# Reshaping a nanobody against a putative quinol monooxygenase

The starting design is a 124-residue nanobody that rests against a helix of its target, a putative quinol monooxygenase from an unclassified Mesorhizobium.

Target sequence: MSTRVVDSQFPQASPWGAQGYALIVKLHAVAGMENALERLLMSVVEPTRAEPGCVFYQLNRDIVNPGIFHFYEVYKNRDAFLAHLATPYIRTLLIALQPYLAMDNEMVFLSPCGAMHA

Starting nanobody: QVQLVESGGGSVQAGGSLRLSCAASGSTISDYVLAWFRQAPGKGREGVAVIGETTFYYDAVKGRFTISQDNAKNTLYLQMNSLKPEDTAMYYCAAVRKEDVTKPASFRGLLKYWGQGTQVTVSS

Predicted starting complex, target first:
Amino acid sequence: MSTRVVDSQFPQASPWGAQGYALIVKLHAVAGMENALERLLMSVVEPTRAEPGCVFYQLNRDIVNPGIFHFYEVYKNRDAFLAHLATPYIRTLLIALQPYLAMDNEMVFLSPCGAMHA
Amino acid sequence: QVQLVESGGGSVQAGGSLRLSCAASGSTISDYVLAWFRQAPGKGREGVAVIGETTFYYDAVKGRFTISQDNAKNTLYLQMNSLKPEDTAMYYCAAVRKEDVTKPASFRGLLKYWGQGTQVTVSS
């Protein structure tokens, strides 16, 4: 009970497109904190890529607005995404990054169309 | 509802050490992600360290401060070594339930519970 991620706040996977559970997360750095935010976000990339349920995990810095970061993430299914959120390093990251964020994040949840290219 | 009370602040000369405590009541701290923040006069509140199952230290304190917790005593600690005048601030402990840490948020968005603070003053 107390260890479960709040299940209802994330969309269910599409039953017809269950080739993965993907999302884009957009993060806005406080001016002057861009490099510190990048270092913090990079610290979870390799642990996340090592998760059994992680298909793809890439941090990107917006070319036009370099204070904006985009994660592109793909998980085998929704449960794999929820397991990712429950990891120790993500829980610590989400608290630690708060002073670096100028606004709340934006998330777009996606169902991959067709087979995923490995 | 967790309640947090800091103690252990005081005055110390540069190079000295202090250990802050944050006693929790009303809930078991093992269910929470915990953090230390600080605020110097005329400045915004800044992060010091975060502890859940892993730890994070902000650049200004890395290598000098150690965050830890004792679940049996329901207490969070901050060991502060090699103190500098720039460390002078009111130090606050803060907490959020692990189950409530689900997405990135701006500074005041996730940490729900805060102590009253304890003053640390470092003289040169």
């Amino acid at each position: 009970m107390s260890t479960r991620v709040v299940d209802s706040q994330f969309p269910q996977a599409s039953p017809w497109g269950a080739q993965g559970y993907a999302l884009i997360v957009k993060l806005h750095a406080v001016a002057g904190m861009e490099n510190a935010l990048e270092r913090l976000l990079m610290s979870v990339v390799e642990p996340t890529r090592a998760e059994p349920g992680c298909v793809f995990y890439q941090l990107n810095r917006d070319i036009v607005n370099p204070g904006i970061f985009h994660f592109y993430e793909v998980y085998k299914n929704r449960d794999a995404f929820l397991a990712h959120l429950a990891t120790p390093y993500i829980r610590t990251l989400l608290i630690a990054l708060q002073p670096y964020l100028a606004m709340d994040n934006e998330m777009v949840f996606l169902s991959p169309c067709g087979a995923m290219h490995a | 509802q967790v309640q947090l009370v800091e103690s252990g602040g005081g005055s110390v000369q540069a190079g000295g050490s202090l250990r802050l405590s944050c006693a929790a009541s009303g809930s078991t701290i093992s269910d929470y992600v915990l953090a230390w923040f600080r605020q110097a006069p005329g400045k915004g509140r800044e992060g010091v360290a975060v502890i859940g199952e892993t730890t994070f230290y902000y650049d200004a304190v890395k290598g000098r401060f150690t965050i830890s917790q004792d679940n049996a005593k329901n207490t969070l600690y901050l060991q502060m070594n090699s103190l500098k005048p720039e460390d002078t601030a009111m130090y606050y402990c803060a907490a959020v339930r692990k189950e409530d840490v689900t997405k990135p948020a701006s500074f005041r968005g996730l940490l729900k519970y805060w102590g009253q603070g304890t003053q640390v003053t470092v003289s040169s």

Numbering runs sequentially along each chain, with no antibody scheme. The nanobody's V33, V50, V96, V101, L110 and L111 gather around target I95. In CDR2, E53 and D59 form salt bridges with target R91 and R39, while CDR3 reaches toward target Q9 and D104.

Every structure and binding verdict here comes from computation rather than experiment. Each trial makes swaps in the nanobody and is compared with the baseline, the best design so far.

## Trial 1: G52R+E99M

Problem: Is G52R+E99M worth synthesizing for tighter binding?

Solution: No, it is predicted to bind far worse. In the baseline, G52 grazes target T92 and E99 rests on target S2. The variant cannot be placed reliably, so any explanation is a guess, but a long, positive arginine may be unwelcome near target R91.

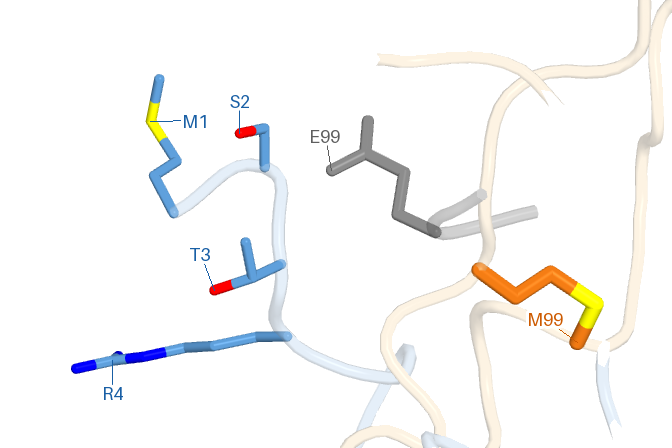
E99M overlaid on the earlier pose near target S2, with the old side chain gray, the new one orange and target residues blue. Dashes in these pictures mark polar contacts in a single prediction; a bond that most other predictions lack is treated as absent in the text.

## Trial 2: E53R+F107L+L111V

Problem: Does E53R+F107L+L111V help or hurt?

Solution: It hurts predicted binding badly, and no dependable pose emerges. E53R reverses the charge that pairs with target R91. The other swaps shrink hydrophobic side chains that cover target P99 and I95. Any of these could contribute.

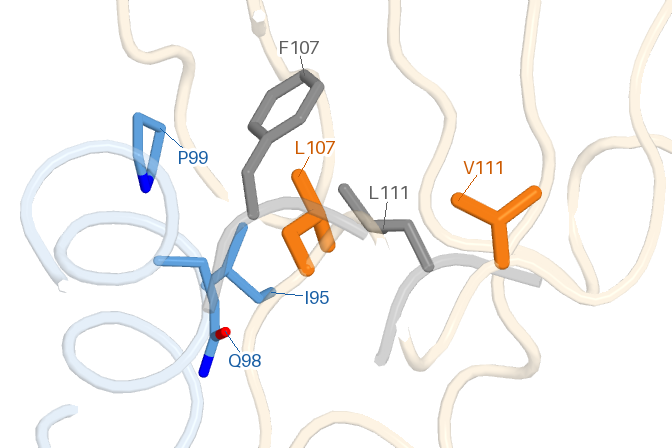
F107L and L111V beside target I95, Q98 and P99.

## Trial 3: V50Y+A105M

Problem: Does V50Y+A105M reduce binding to the target?

Solution: Yes, sharply, according to the prediction. V50 fits against target T92, I95 and A96, while A105 skims target Q98, L101 and D104. Both replacements are bulkier, so crowding is plausible, though the variant's pose is too uncertain to show it.

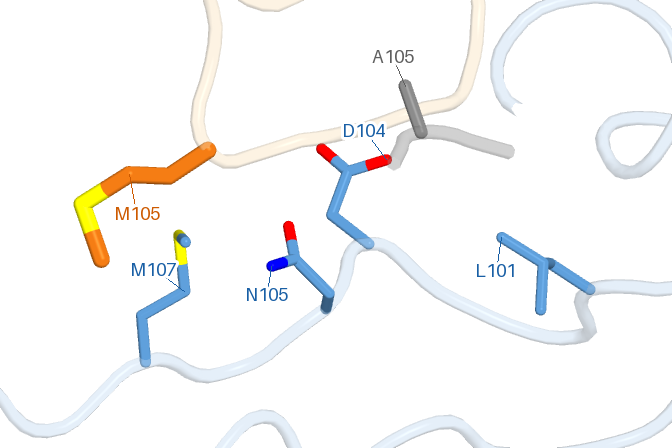
A105M overlaid on the earlier pose near target L101, D104 and N105.

## Trial 4: K103V+L111N

Problem: What verdict does K103V+L111N earn?

Solution: Unfavourable; predicted binding goes down. V103 finds target L85, where lysine had only glancing contacts nearby. However, polar N111 lets go of target I95, and neighbouring L110 loses it too. Uncovering that hydrophobic residue may cost more than the valine gains.

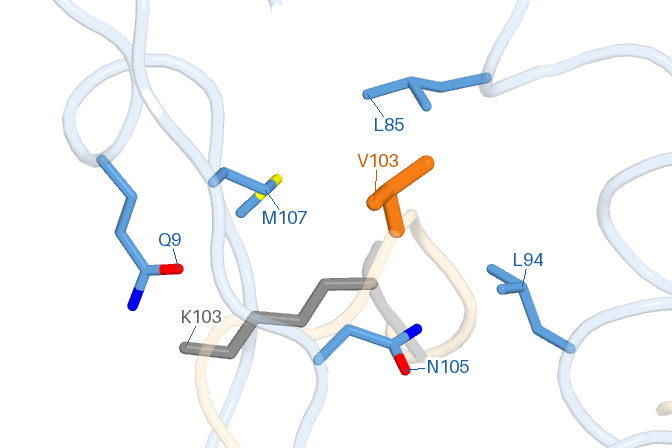
K103V among target Q9, L85 and L94.

## Trial 5: D59N+S106D

Problem: Is D59N+S106D worth making for a tighter binder?

Solution: No, it is predicted to bind worse. Neutral N59 gives up the salt bridge to target R39. At binder position 106, a serine that hydrogen-bonds to target D104 becomes an aspartate facing its own charge. Both changes look electrostatically costly, despite some new packing elsewhere in CDR3.

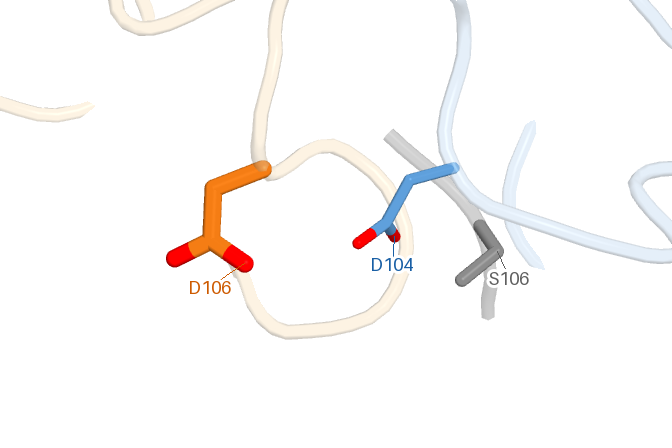
S106D near target D104, with the old binder overlaid on the new pose.

## Trial 6: F56N+K103W

Problem: Does F56N+K103W help or hurt?

Solution: It hurts, in the prediction. F56N removes a ring that lies on target L40 and A96, and K103W adds bulk where lysine only brushes the surface. With no trustworthy pose, the cause remains open.

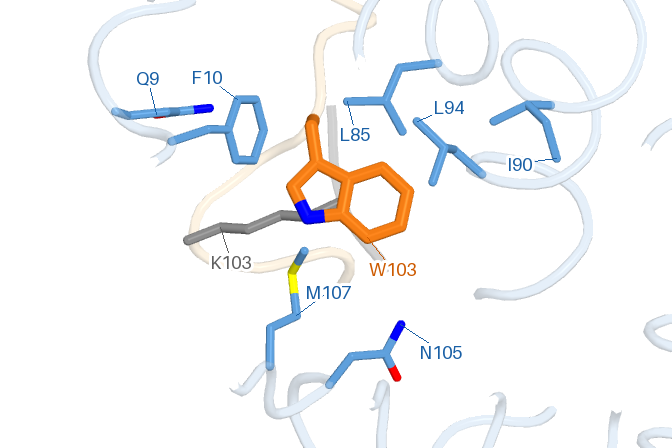
K103W near target Q9, L94 and M107.

## Trial 7: V101P+P104R+L111F

Problem: Does V101P+P104R+L111F weaken binding?

Solution: Yes, the predicted loss is large, and the pose is unresolved. All three original residues touch hydrophobic surface: V101 at target L94 and I95, P104 at target L27 and L94, and L111 at target I95. Moving a proline while adding charge and bulk may distort CDR3.

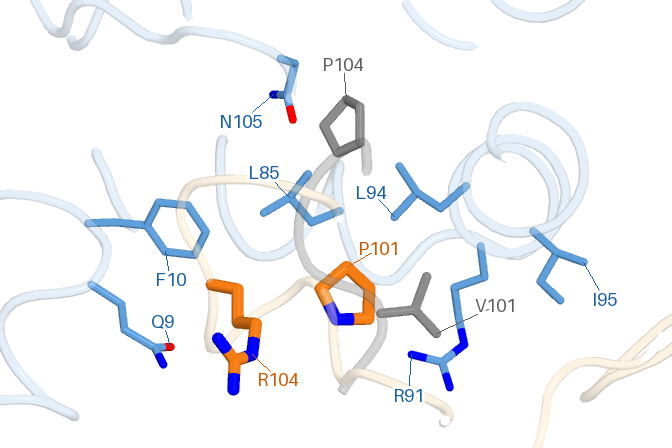
V101P and P104R near target R91, L94 and I95.

## Trial 8: G52D+A105P

Problem: What is the verdict on G52D+A105P?

Solution: Favourable; predicted binding rises greatly, and this becomes the baseline. D52 forms a salt bridge with target R91, where glycine offered no side chain. P105 makes a backbone hydrogen bond to target N105, and its ring may steady the loop.

Elsewhere, binder V33 gains target R91 and T102 gains target L85, although positive K98 now sits close to R91. The swaps arrive together, so neither can claim the credit alone.

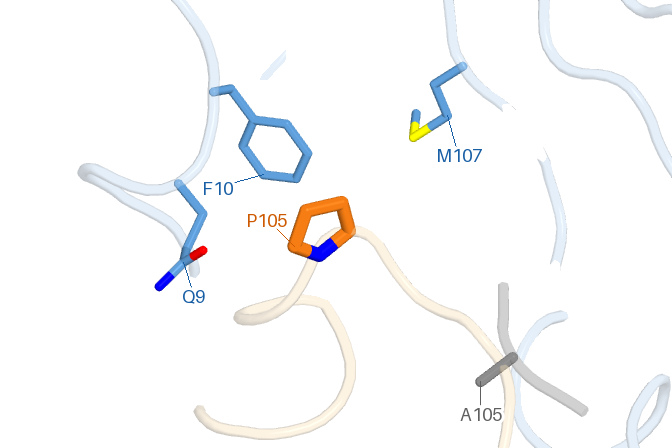
A105P near target Q9, F10 and M107, with the old binder overlaid on the new pose.

## Trial 9: E53L+K98D+K103V

Problem: Is E53L+K98D+K103V worth synthesizing to improve binding?

Solution: No, weaker binding is expected. D98 replaces a like-charge encounter with a salt bridge to target R91, but L53 surrenders its own bridge, and V103 only grazes target D7. Binder V33, V50 and T102 each lose some packing. An attractive new charge pair does not guarantee a better interface.

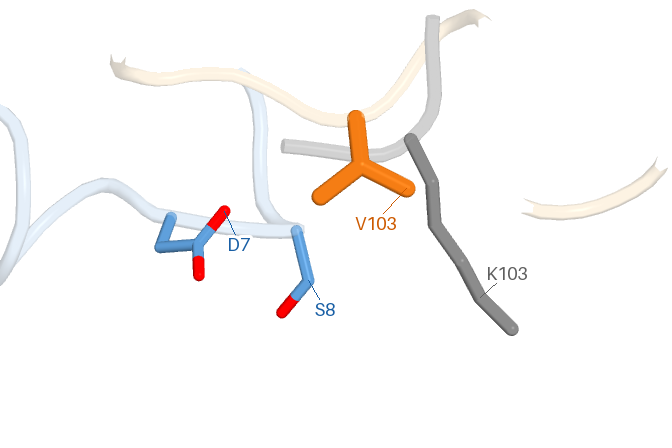
K103V near target D7 and S8.

## Trial 10: E53L+P104D

Problem: Does E53L+P104D help or hurt?

Solution: Neither; predicted binding is about the same, and the baseline stays. L53 keeps touching target P88 but cannot pair with target R91, which suggests that this bridge is dispensable with binder D52 present. In this baseline, binder position 104 only skims target Q9, whether proline or aspartate.

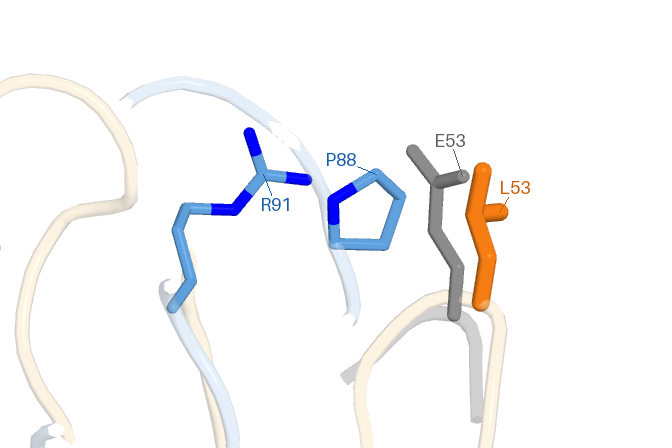
E53L beside target P88 and R91.

## Trial 11: V33I+F56W+P104G

Problem: Does V33I+F56W+P104G reduce binding?

Solution: No, predicted binding holds, so the baseline is unchanged. I33 covers target R91 and I95 as valine does. W56 keeps target L40 and A96 and adds S43, while G104 remains peripheral. Contacts lost by binder V101, T102 and S106 may offset the larger ring's reach.

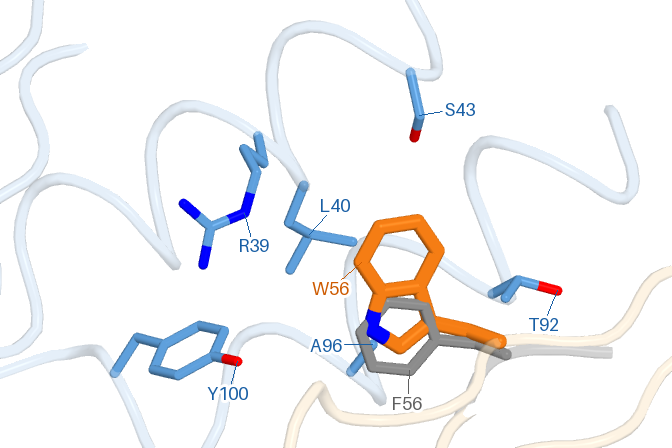
F56W beside target L40, S43 and A96.

## Trial 12: D52L+F107L

Problem: How does D52L+F107L fare?

Solution: Unfavourably; modelled binding falls. L52 still touches target R91, but without a salt bridge. In this baseline, F107 occupies a hydrophobic pocket, and the smaller leucine loses its target residues V25, L27 and L97. Binder V33 also slips off target R91 and I95. Either swap could contribute.

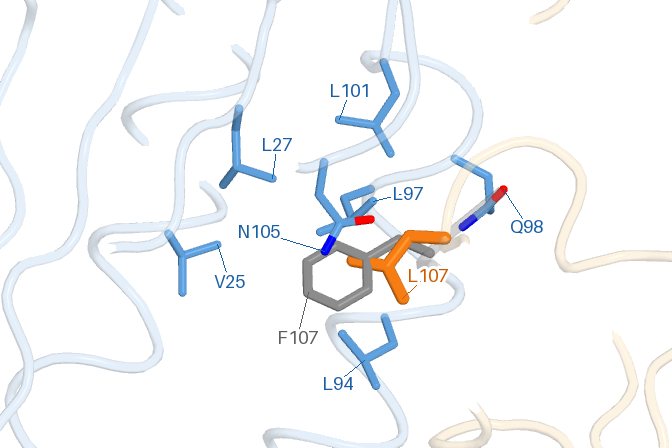
F107L among target V25, L27, L94 and L97.

## Trial 13: T54I+P104T+F107W

Problem: Is T54I+P104T+F107W worth making for tighter binding?

Solution: Yes, it is predicted to bind better and becomes the baseline. I54 packs against target Y89 and T92, where threonine hardly reached T92. T104 settles on target Q9. W107 keeps most of the pocket contacts, trading target L101 for M107. Fuller packing at several sites plausibly explains the gain.

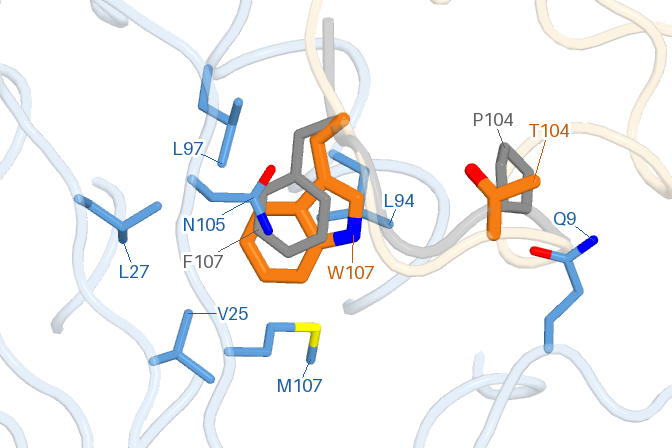
F107W and P104T with target Q9, V25, L27 and M107.

## Trial 14: V96A+T102V

Problem: Does V96A+T102V help or hurt?

Solution: It helps predicted binding, and both swaps carry forward. Binder A96 still reaches target I95. V102, with a methyl replacing threonine's hydroxyl, keeps target L85, adds A86 and makes a backbone hydrogen bond to target S8. Binder V101 moves from target L94 and I95 to L85, and K103 pairs its backbone with target Q9. The loop may simply sit better.

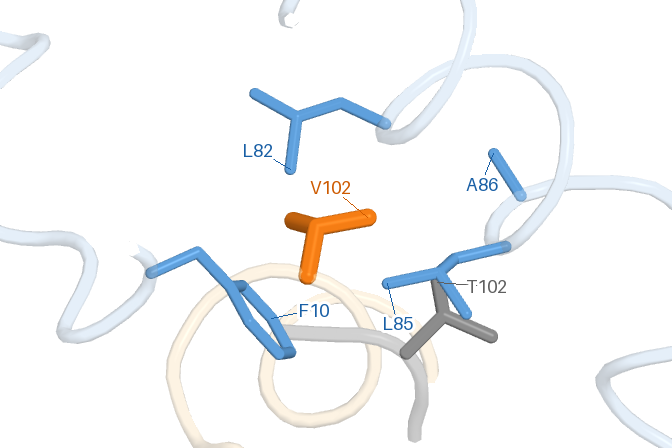
T102V near target L82, L85 and A86, with the old binder overlaid on the new pose.

## Trial 15: V102S+P105A

Problem: Does V102S+P105A reduce binding?

Solution: No, computed binding holds, and the baseline stays. S102 loses target S8 and A86 but hydrogen-bonds to the backbone of target L85. A105 keeps target F10 and N105 and adds a backbone hydrogen bond to target Q9. The new bonds may compensate for lost contacts.

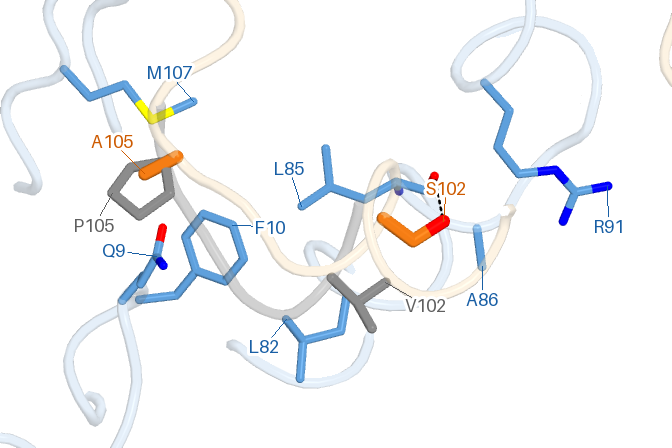
V102S and P105A near target Q9, F10 and L85.

## Trial 16: P105A+W107L

Problem: What verdict does P105A+W107L get?

Solution: Neutral; predicted binding is flat, and neither swap is kept. A105 again bonds to target Q9 and N105. L107 loses target V25, L27 and M107 but retains L94, L97 and the backbone hydrogen bonds to target Q98, D104 and N105. A large ring therefore seems optional in this setting.

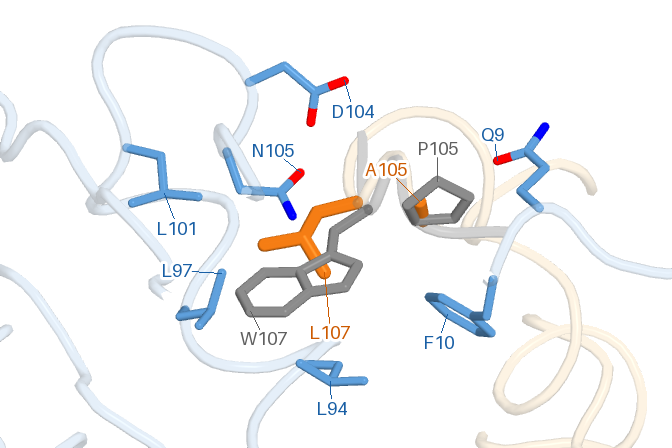
W107L and P105A near target F10, L94, L97 and N105.

## The final design

The best design is the one from trial 14, carrying G52D+T54I+V96A+T102V+P104T+A105P+F107W. It is predicted to bind far better than the start, with a confidently modelled interface.

Final nanobody: QVQLVESGGGSVQAGGSLRLSCAASGSTISDYVLAWFRQAPGKGREGVAVIDEITFYYDAVKGRFTISQDNAKNTLYLQMNSLKPEDTAMYYCAAARKEDVVKTPSWRGLLKYWGQGTQVTVSS

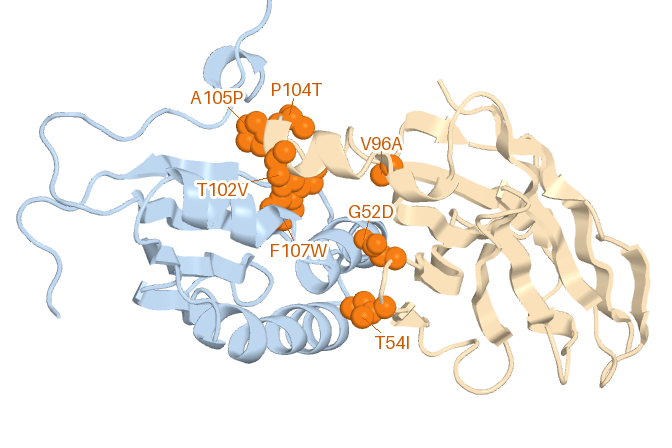
The final complex, with the target pale blue, the nanobody pale orange and side chains that differ from the start as orange spheres.

## What this target wants

The predictions favor hydrophobic cover over the target helix, with charge partners alongside. Binder positions 33, 50, 96, 110 and 111 surround target I95 with aliphatic side chains. Isoleucine at 54 meets target Y89 and T92, and an aromatic at 56 covers target L40 and A96. Aspartates at 52 and 59 pair with target R91 and R39.

In CDR3, the models favor a hydrophobic residue at 107 against target L94 and L97, backed by main-chain hydrogen bonds, and serine at 106 facing target D104. Late designs tolerate valine or serine at 102, proline or alanine at 105, and tryptophan or leucine at 107, while 104 accepts varied residues once the loop has shifted.

The predictions argue against positive charge at 52 or 53, negative charge at 106, bulk at 50, and polar replacements at 56 or 111. Each of these was tried alongside other swaps, so the warnings remain inferences.